# Side-chain changes in a minibinder against a Bradyrhizobium nuclease

Target nuclease sequence: MLALCTVIVAGELTGPAHVISTDTLEVHGTRVRLWGIDAPDNTQICRDIRGHQYRCGLSAASNLEGFIAEREVSCLSVLQDECGRTMATCSADGVDLGEWLVRNGLVLDWTQYSKGRYRAAQRAADHAGLGLWAGSFAVPWLYRRCIRLGGRAASCSDDSNAHP

Starting 66-residue minibinder: MEEETEEDKEREKLFDELIDLLLKAFLKGQIKNNPYKRLGYYHSESFTIEQLRKMIKEVEKEAKKR

Predicted structure:
Amino acid sequence: MLALCTVIVAGELTGPAHVISTDTLEVHGTRVRLWGIDAPDNTQICRDIRGHQYRCGLSAASNLEGFIAEREVSCLSVLQDECGRTMATCSADGVDLGEWLVRNGLVLDWTQYSKGRYRAAQRAADHAGLGLWAGSFAVPWLYRRCIRLGGRAASCSDDSNAHP
Amino acid sequence: MEEETEEDKEREKLFDELIDLLLKAFLKGQIKNNPYKRLGYYHSESFTIEQLRKMIKEVEKEAKKR
């Protein structure tokens, strides 16, 4: 008998949640990746409004932890990747966590996959200068691609390291 | 259901090629600043095929000089 990871998981998942990273939760013991958002990696470096470096992925994860607090998280599966990771939309108290993250400028709308679902939230965050939009940053998927090509976090982060 | 045209597939391929060429050139020191640091806001639909081919040729030419 084959005992393989489920490649496709359909349905709802509700329960207590732990933030693993800005785009990954553990809900009721199951790892869920938030669909439609592009989140900074824990190693990614951004610059704030004053030009000072900060770990924008860690900052975003901390903010998400604070928002979730003790709230119950409810996820609806959208798809599953090849490694059995569930990609889902998740909410707490009726608030879509992906939208909340984008609206606060903590992550970006990943338009290629979301088809622009969080584009309005992103424009609002940009206009208001929130989170990432207060300073400078590399787009997270571009950062990850740079890392996969052998770059280091400092080189692949925003151009902050190239300007004195 | 949305359909991808052959033109859409070619644009996506060229966009991916451009991104990889730019990142590789940057990492090798063949370009000093990443002039496309916010390029990730765009996707293949942000550019025409002709624009993408031109940008790819420009990056390849610049990389060969180094």

No binder described here was made or assayed; all structures and outcomes were computed.

The site centred on a target helix bearing Trp141, Leu142, Arg145, Cys146 and Leu149. The binder's first helix lay against these residues, while its second reached the target's Trp133, Val139, Trp141 and Asp159. Each trial changed binder residues in the current lead, the best design up to that point.

## Trial 1: Asp16Gln and Gly40Tyr

Asp16, in the first helix, formed a salt bridge with the target's Arg145; Gly40, in the second, hydrogen-bonded through its backbone to Trp141. Following these changes, the complex showed impaired predicted binding, and no reliable pose emerged. Either the lost charge or tyrosine's bulk at a close backbone approach could have been responsible.

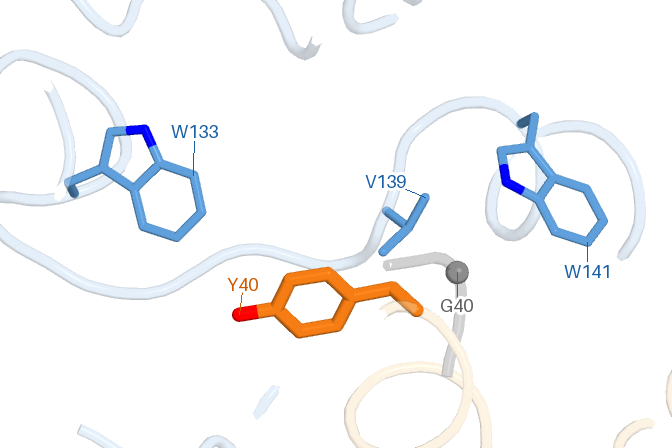
Gly40Tyr beside Trp133, Val139 and Trp141, with the old residue gray, the new one orange and target residues blue. Throughout, dashed lines are the polar contacts of just the one model drawn; the text goes by what most predictions agree on, which may be fewer bonds.

## Trial 2: Leu27Arg and Tyr36Arg

Leu27, in the first helix, rested on the target's Cys146 and Gly151, whereas Tyr36, in the second, had no consistent partner. Introducing both arginines gave looser predicted binding. The variant could not be placed with confidence, perhaps because a charged side chain suited Leu27's largely nonpolar patch poorly.

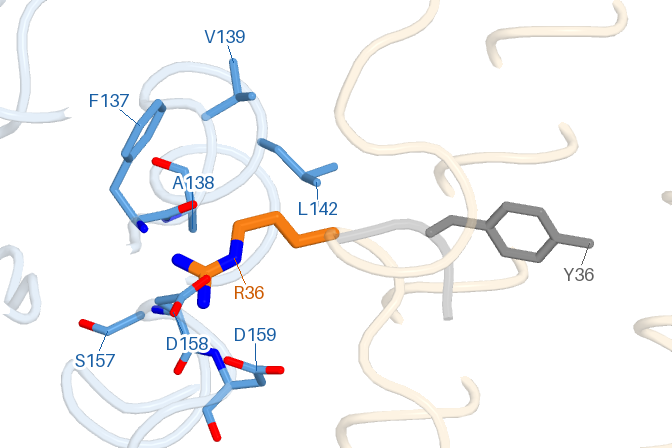
Tyr36Arg, overlaid on the earlier pose, near the target's Val139, Leu142 and Asp158.

## Trial 3: Phe15Asn and Leu27Phe

Phe15, in the first helix, lay against the target's Trp141, and Leu27 against Cys146 and Gly151. The variant was predicted to lose affinity, and its pose was uncertain. Asparagine may have sacrificed aromatic packing, or phenylalanine may have crowded position 27.

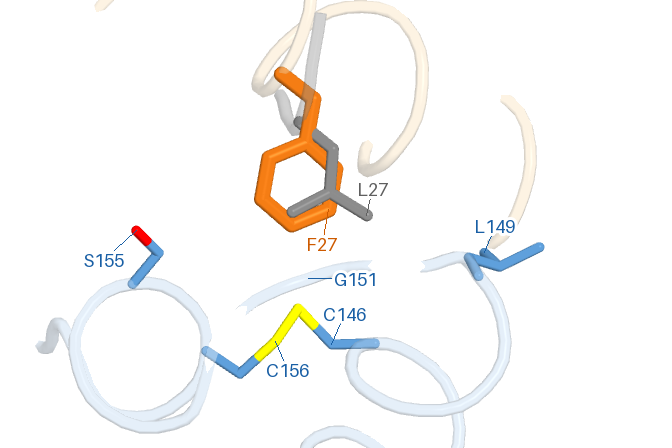
Leu27Phe near the target's Cys146, Leu149 and Gly151.

## Trial 4: Leu23Ile

Leu23, in the first helix, touched the target's Arg145, Cys146 and Leu149. The variant was modelled as the better binder and became the current lead. Isoleucine kept the same partners, while Asp16 stopped packing against Arg145 but retained its salt bridge. Branching nearer the backbone may have fitted better, although the contacts did not explain the gain.

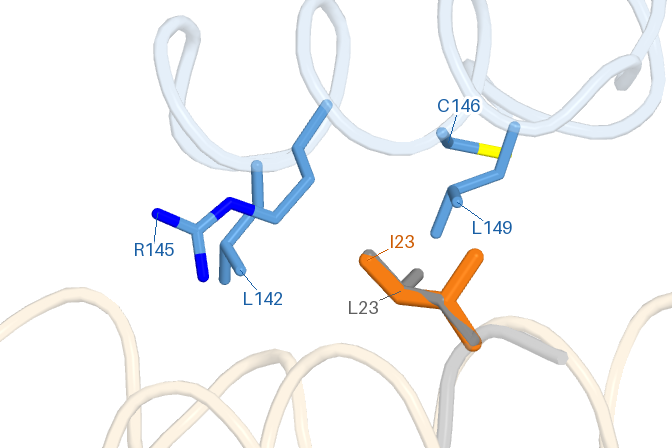
Leu23Ile among the target's Leu142, Arg145, Cys146 and Leu149.

## Trial 5: Asp20Phe

Asp20, in the first helix, formed a salt bridge with the target's Arg145 and touched Leu149. Against the target, the variant was predicted to perform far worse than the current lead. No dependable pose remained, suggesting that a hydrophobic ring could not replace the carboxylate beside Arg145.

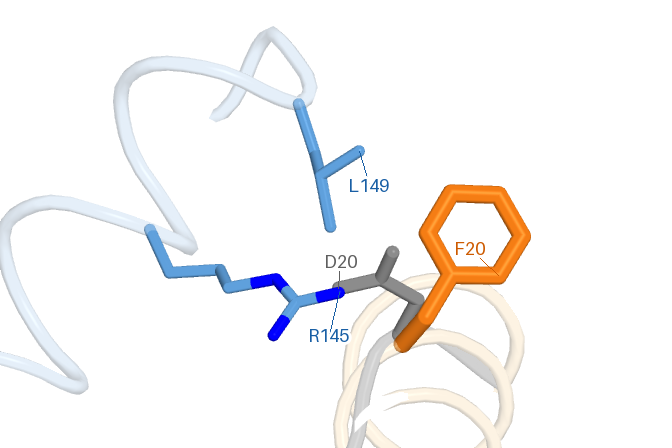
Asp20Phe beside the target's Arg145 and Leu149.

## Trial 6: Arg38Phe

Arg38, in the second helix, made no lasting contact with the target. Next to the current lead, the variant bound worse in the model. Phenylalanine found no partner either, and the binder's Tyr41 lost contact with Trp133, so the effect may have been indirect.

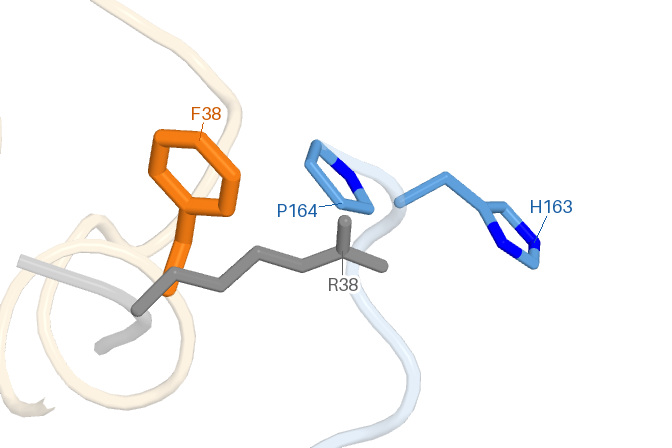
Arg38Phe near the target's His163 and Pro164.

## Trial 7: Asp20Leu and Leu27His

Asp20 paired with the target's Arg145 and touched Leu149, while Leu27 covered Cys146 and Gly151. Following these changes, predicted binding was severely impaired, with no trustworthy pose. Removing the salt bridge was again a plausible cause, though the more polar histidine may have contributed.

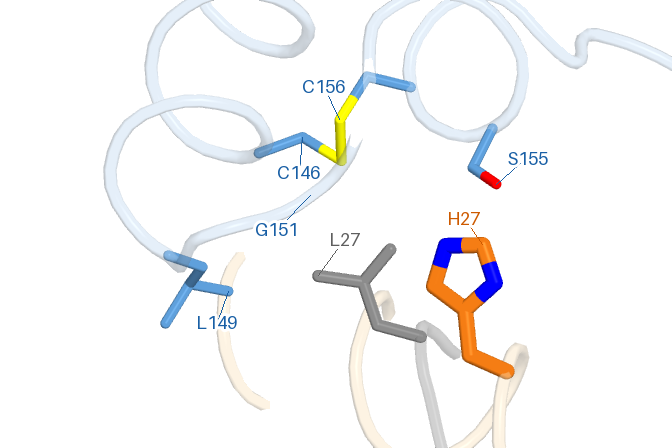
Leu27His near the target's Cys146, Leu149 and Gly151.

## Trial 8: Asp16Phe and Lys37Tyr

Asp16 was paired with the target's Arg145, and Lys37, in the second helix, touched Asp159. With both aromatics introduced, predicted binding held roughly steady, and the current lead stood. Phe16 lay against Gln112, Trp141 and Arg145, and Tyr37 against Asn161. New packing may have offset the lost salt bridge.

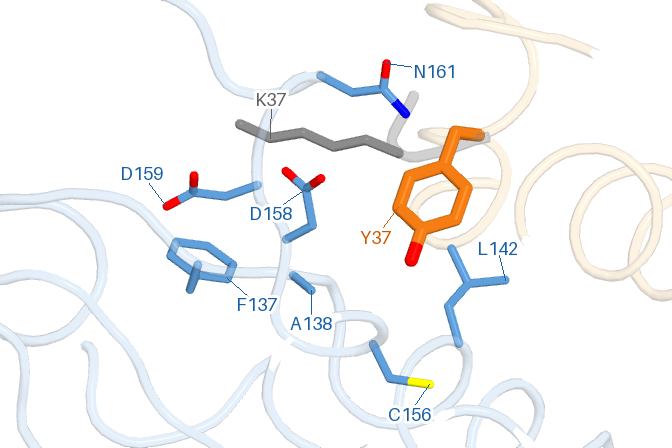
Lys37Tyr near the target's Asp158, Asp159 and Asn161.

## Trial 9: Lys37Gln and Tyr41Phe

Lys37 touched the target's Asp159, and Tyr41, also in the second helix, rested on Trp133 and Val139. The variant was predicted to gain affinity and became the current lead. Gln37 contacted Ala138 and Ala162 and hydrogen-bonded to the Val139 backbone. Phe41 added Leu108 and Phe137 to tyrosine's partners, and the binder's Asp16 packed against Arg145 again. Losing the hydroxyl may have let the ring settle into this hydrophobic pocket, but either change could have supplied the gain.

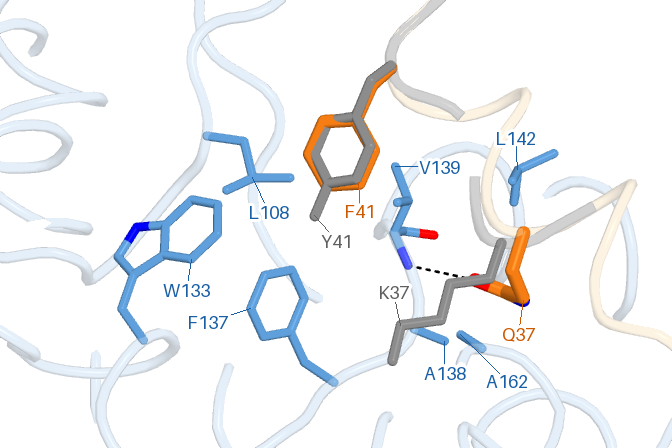
Tyr41Phe and Lys37Gln with the target's Leu108, Trp133, Phe137, Ala138 and Val139.

## Trial 10: Glu12Arg and His43Ala

Glu12, in the first helix, only grazed the target's Gln112; His43, in a loop, lay against Thr111 and Gln112. This variant was computed to bind better and was carried forward. Both positions kept their partners, and the binder's Asp16 lost its salt bridge with Arg145. Alanine may have eased crowding, but the contacts offered no clear explanation.

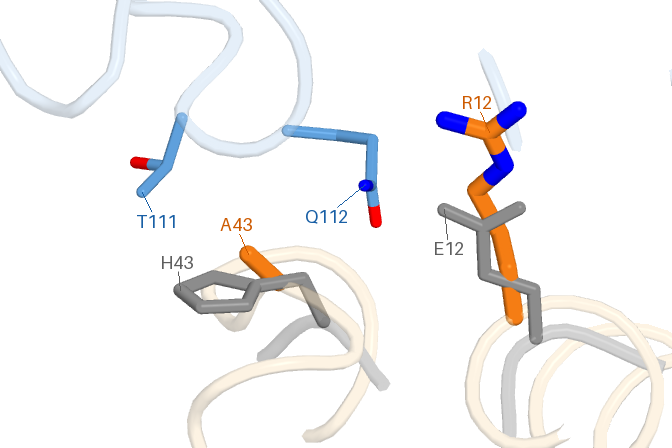
His43Ala and Glu12Arg near the target's Thr111 and Gln112.

## Trial 11: Asp16Trp and Ala43Tyr

Asp16 rested on the target's Arg145, and Ala43 on Thr111 and Gln112. The variant's predicted performance fell far below that of the current lead. Trp16 touched Trp141 and Arg145, while Tyr43 kept only Thr111. Since position 16 had accepted phenylalanine in trial 8, crowding at 43 seemed plausible, although the larger tryptophan could also have been responsible.

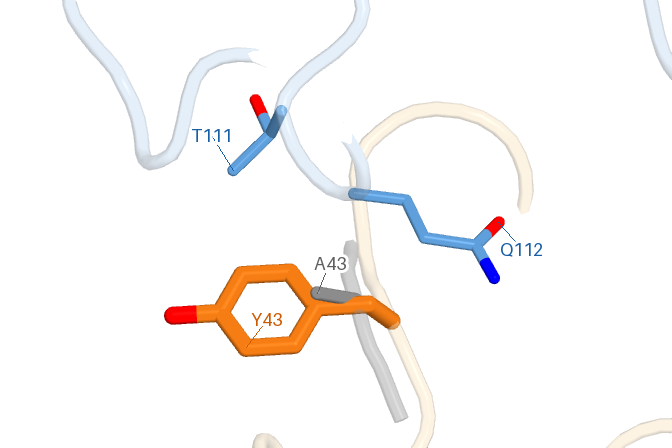
Ala43Tyr beside the target's Thr111 and Gln112.

## Trial 12: Phe26Asn and Ala43Ser

Phe26, in the first helix, touched the target's Asp158, while Ala43 met Thr111 and Gln112. Next to the current lead, the variant was expected to bind about equally well, and it was not retained. Asn26 had no regular partner, and Ser43 kept only Gln112. Apparently the ring at 26 was dispensable and another small residue was acceptable at 43.

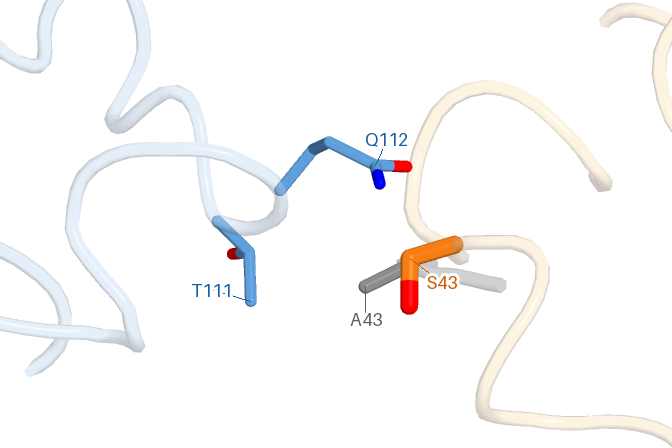
Ala43Ser beside the target's Thr111 and Gln112.

## Trial 13: Gln37Lys

Gln37 touched the target's Ala138 and hydrogen-bonded to the Val139 backbone. Following this reversion, the complex showed weaker predicted binding. Lysine turned to Asp158, forming a salt bridge and a hydrogen bond to its backbone. These were apparently worth less than glutamine's contacts, which suggested that Gln37 had contributed in trial 9.

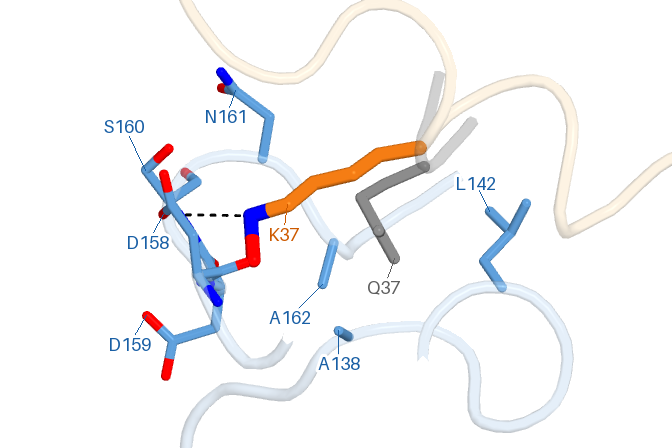
Gln37Lys near the target's Ala138, Asp158 and Asp159.

## Trial 14: Asn33Gln, Pro35Asp and Arg38Pro

Asn33, Pro35 and Arg38, all in the second helix, lacked stable target contacts. Introducing the three changes gave tighter predicted binding, and the variant became the current lead. Gln33 touched the target's Asp159 and hydrogen-bonded to the backbones of Cys156 and Asp159; Asp35 and Pro38 remained without partners. Glutamine's longer reach may have helped, but moving the proline could also have reshaped the helix.

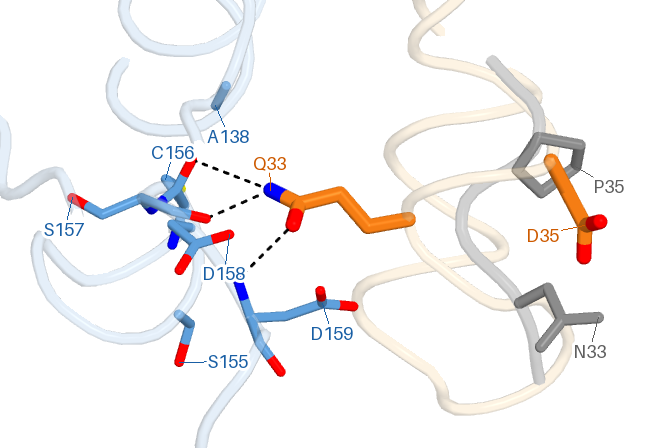
Asn33Gln and Pro35Asp near the target's Cys156, Asp158 and Asp159, with the old binder overlaid on the new pose.

## Trial 15: Phe26Tyr, Ile49Val and Lys64Ala

Phe26 now rested on the target's Ser155, while Ile49 and Lys64, in the third helix, made no persistent target contact. The variant was predicted to keep roughly the affinity of the current lead, which stayed in place. Tyr26 hydrogen-bonded to the Ser155 backbone, and the other two remained uninvolved. The new bond may merely have replaced one to water.

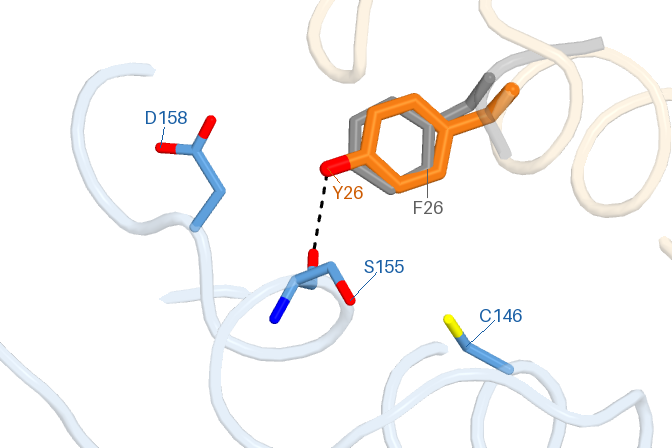
Phe26Tyr near the target's Cys146, Ser155 and Asp158.

## Trial 16: Gln30Lys

Gln30, in a loop, had no regular target partner. The variant brought no appreciable predicted gain or loss and was set aside. Lysine likewise made no steady contact, probably because the position lay too far from the target.

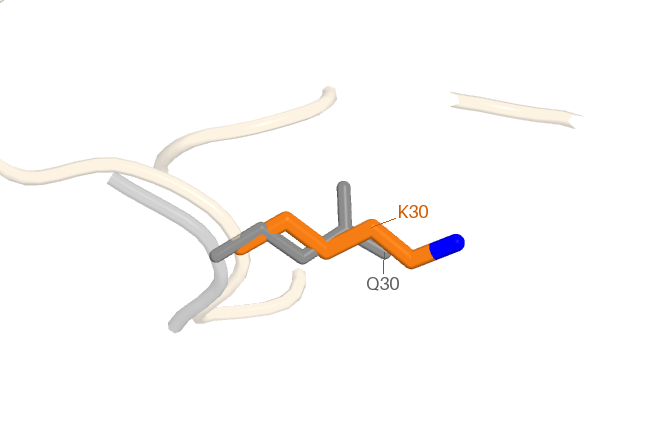
Gln30Lys, with no target residue close enough to be drawn.

## The resulting design

The best design came from trial 14 and carried Glu12Arg, Leu23Ile, Asn33Gln, Pro35Asp, Lys37Gln, Arg38Pro, Tyr41Phe and His43Ala. It was predicted to bind far better than the starting design, with a confidently modelled interface.

Final sequence: MEEETEEDKERRKLFDELIDLLIKAFLKGQIKQNDYQPLGFYASESFTIEQLRKMIKEVEKEAKKR

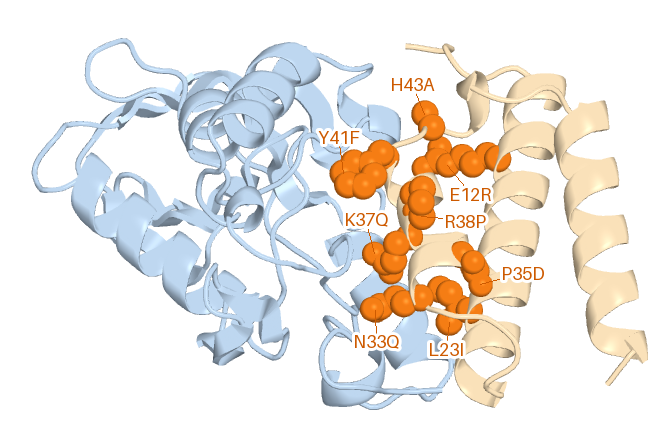
The final complex, with the target pale blue, the binder pale orange and side chains differing from the start as orange spheres.

## What the target wants from a binder

Along the binder's first helix, the predictions favored hydrophobic side chains against the target's helix: Phe15 and Ile19 on Trp141, and Ile23 and Leu27 on Cys146 and Leu149. They also favored an acid at position 20 to pair with Arg145, whereas the salt bridge from position 16 appeared dispensable.

In the second helix, the favored combination placed Phe41 in the pocket formed by the target's Leu108, Trp133, Phe137 and Val139, with Gly40 bonded to Trp141 and glutamines at 33 and 37 reaching target backbone. In the following loop, a small residue at 43 appeared to suit Thr111 and Gln112, while the binder's Ser44 and Glu45 hydrogen-bonded to Gln112 and Glu45 paired with Lys115.

The predictions argued most directly against a hydrophobic residue at 20, lysine at 37 and phenylalanine at 38. Replacing Phe15 or Leu27, or placing tyrosine at 40 or 43 or tryptophan at 16, also accompanied predicted losses, but these were tried only in pairs and their individual costs remained uncertain.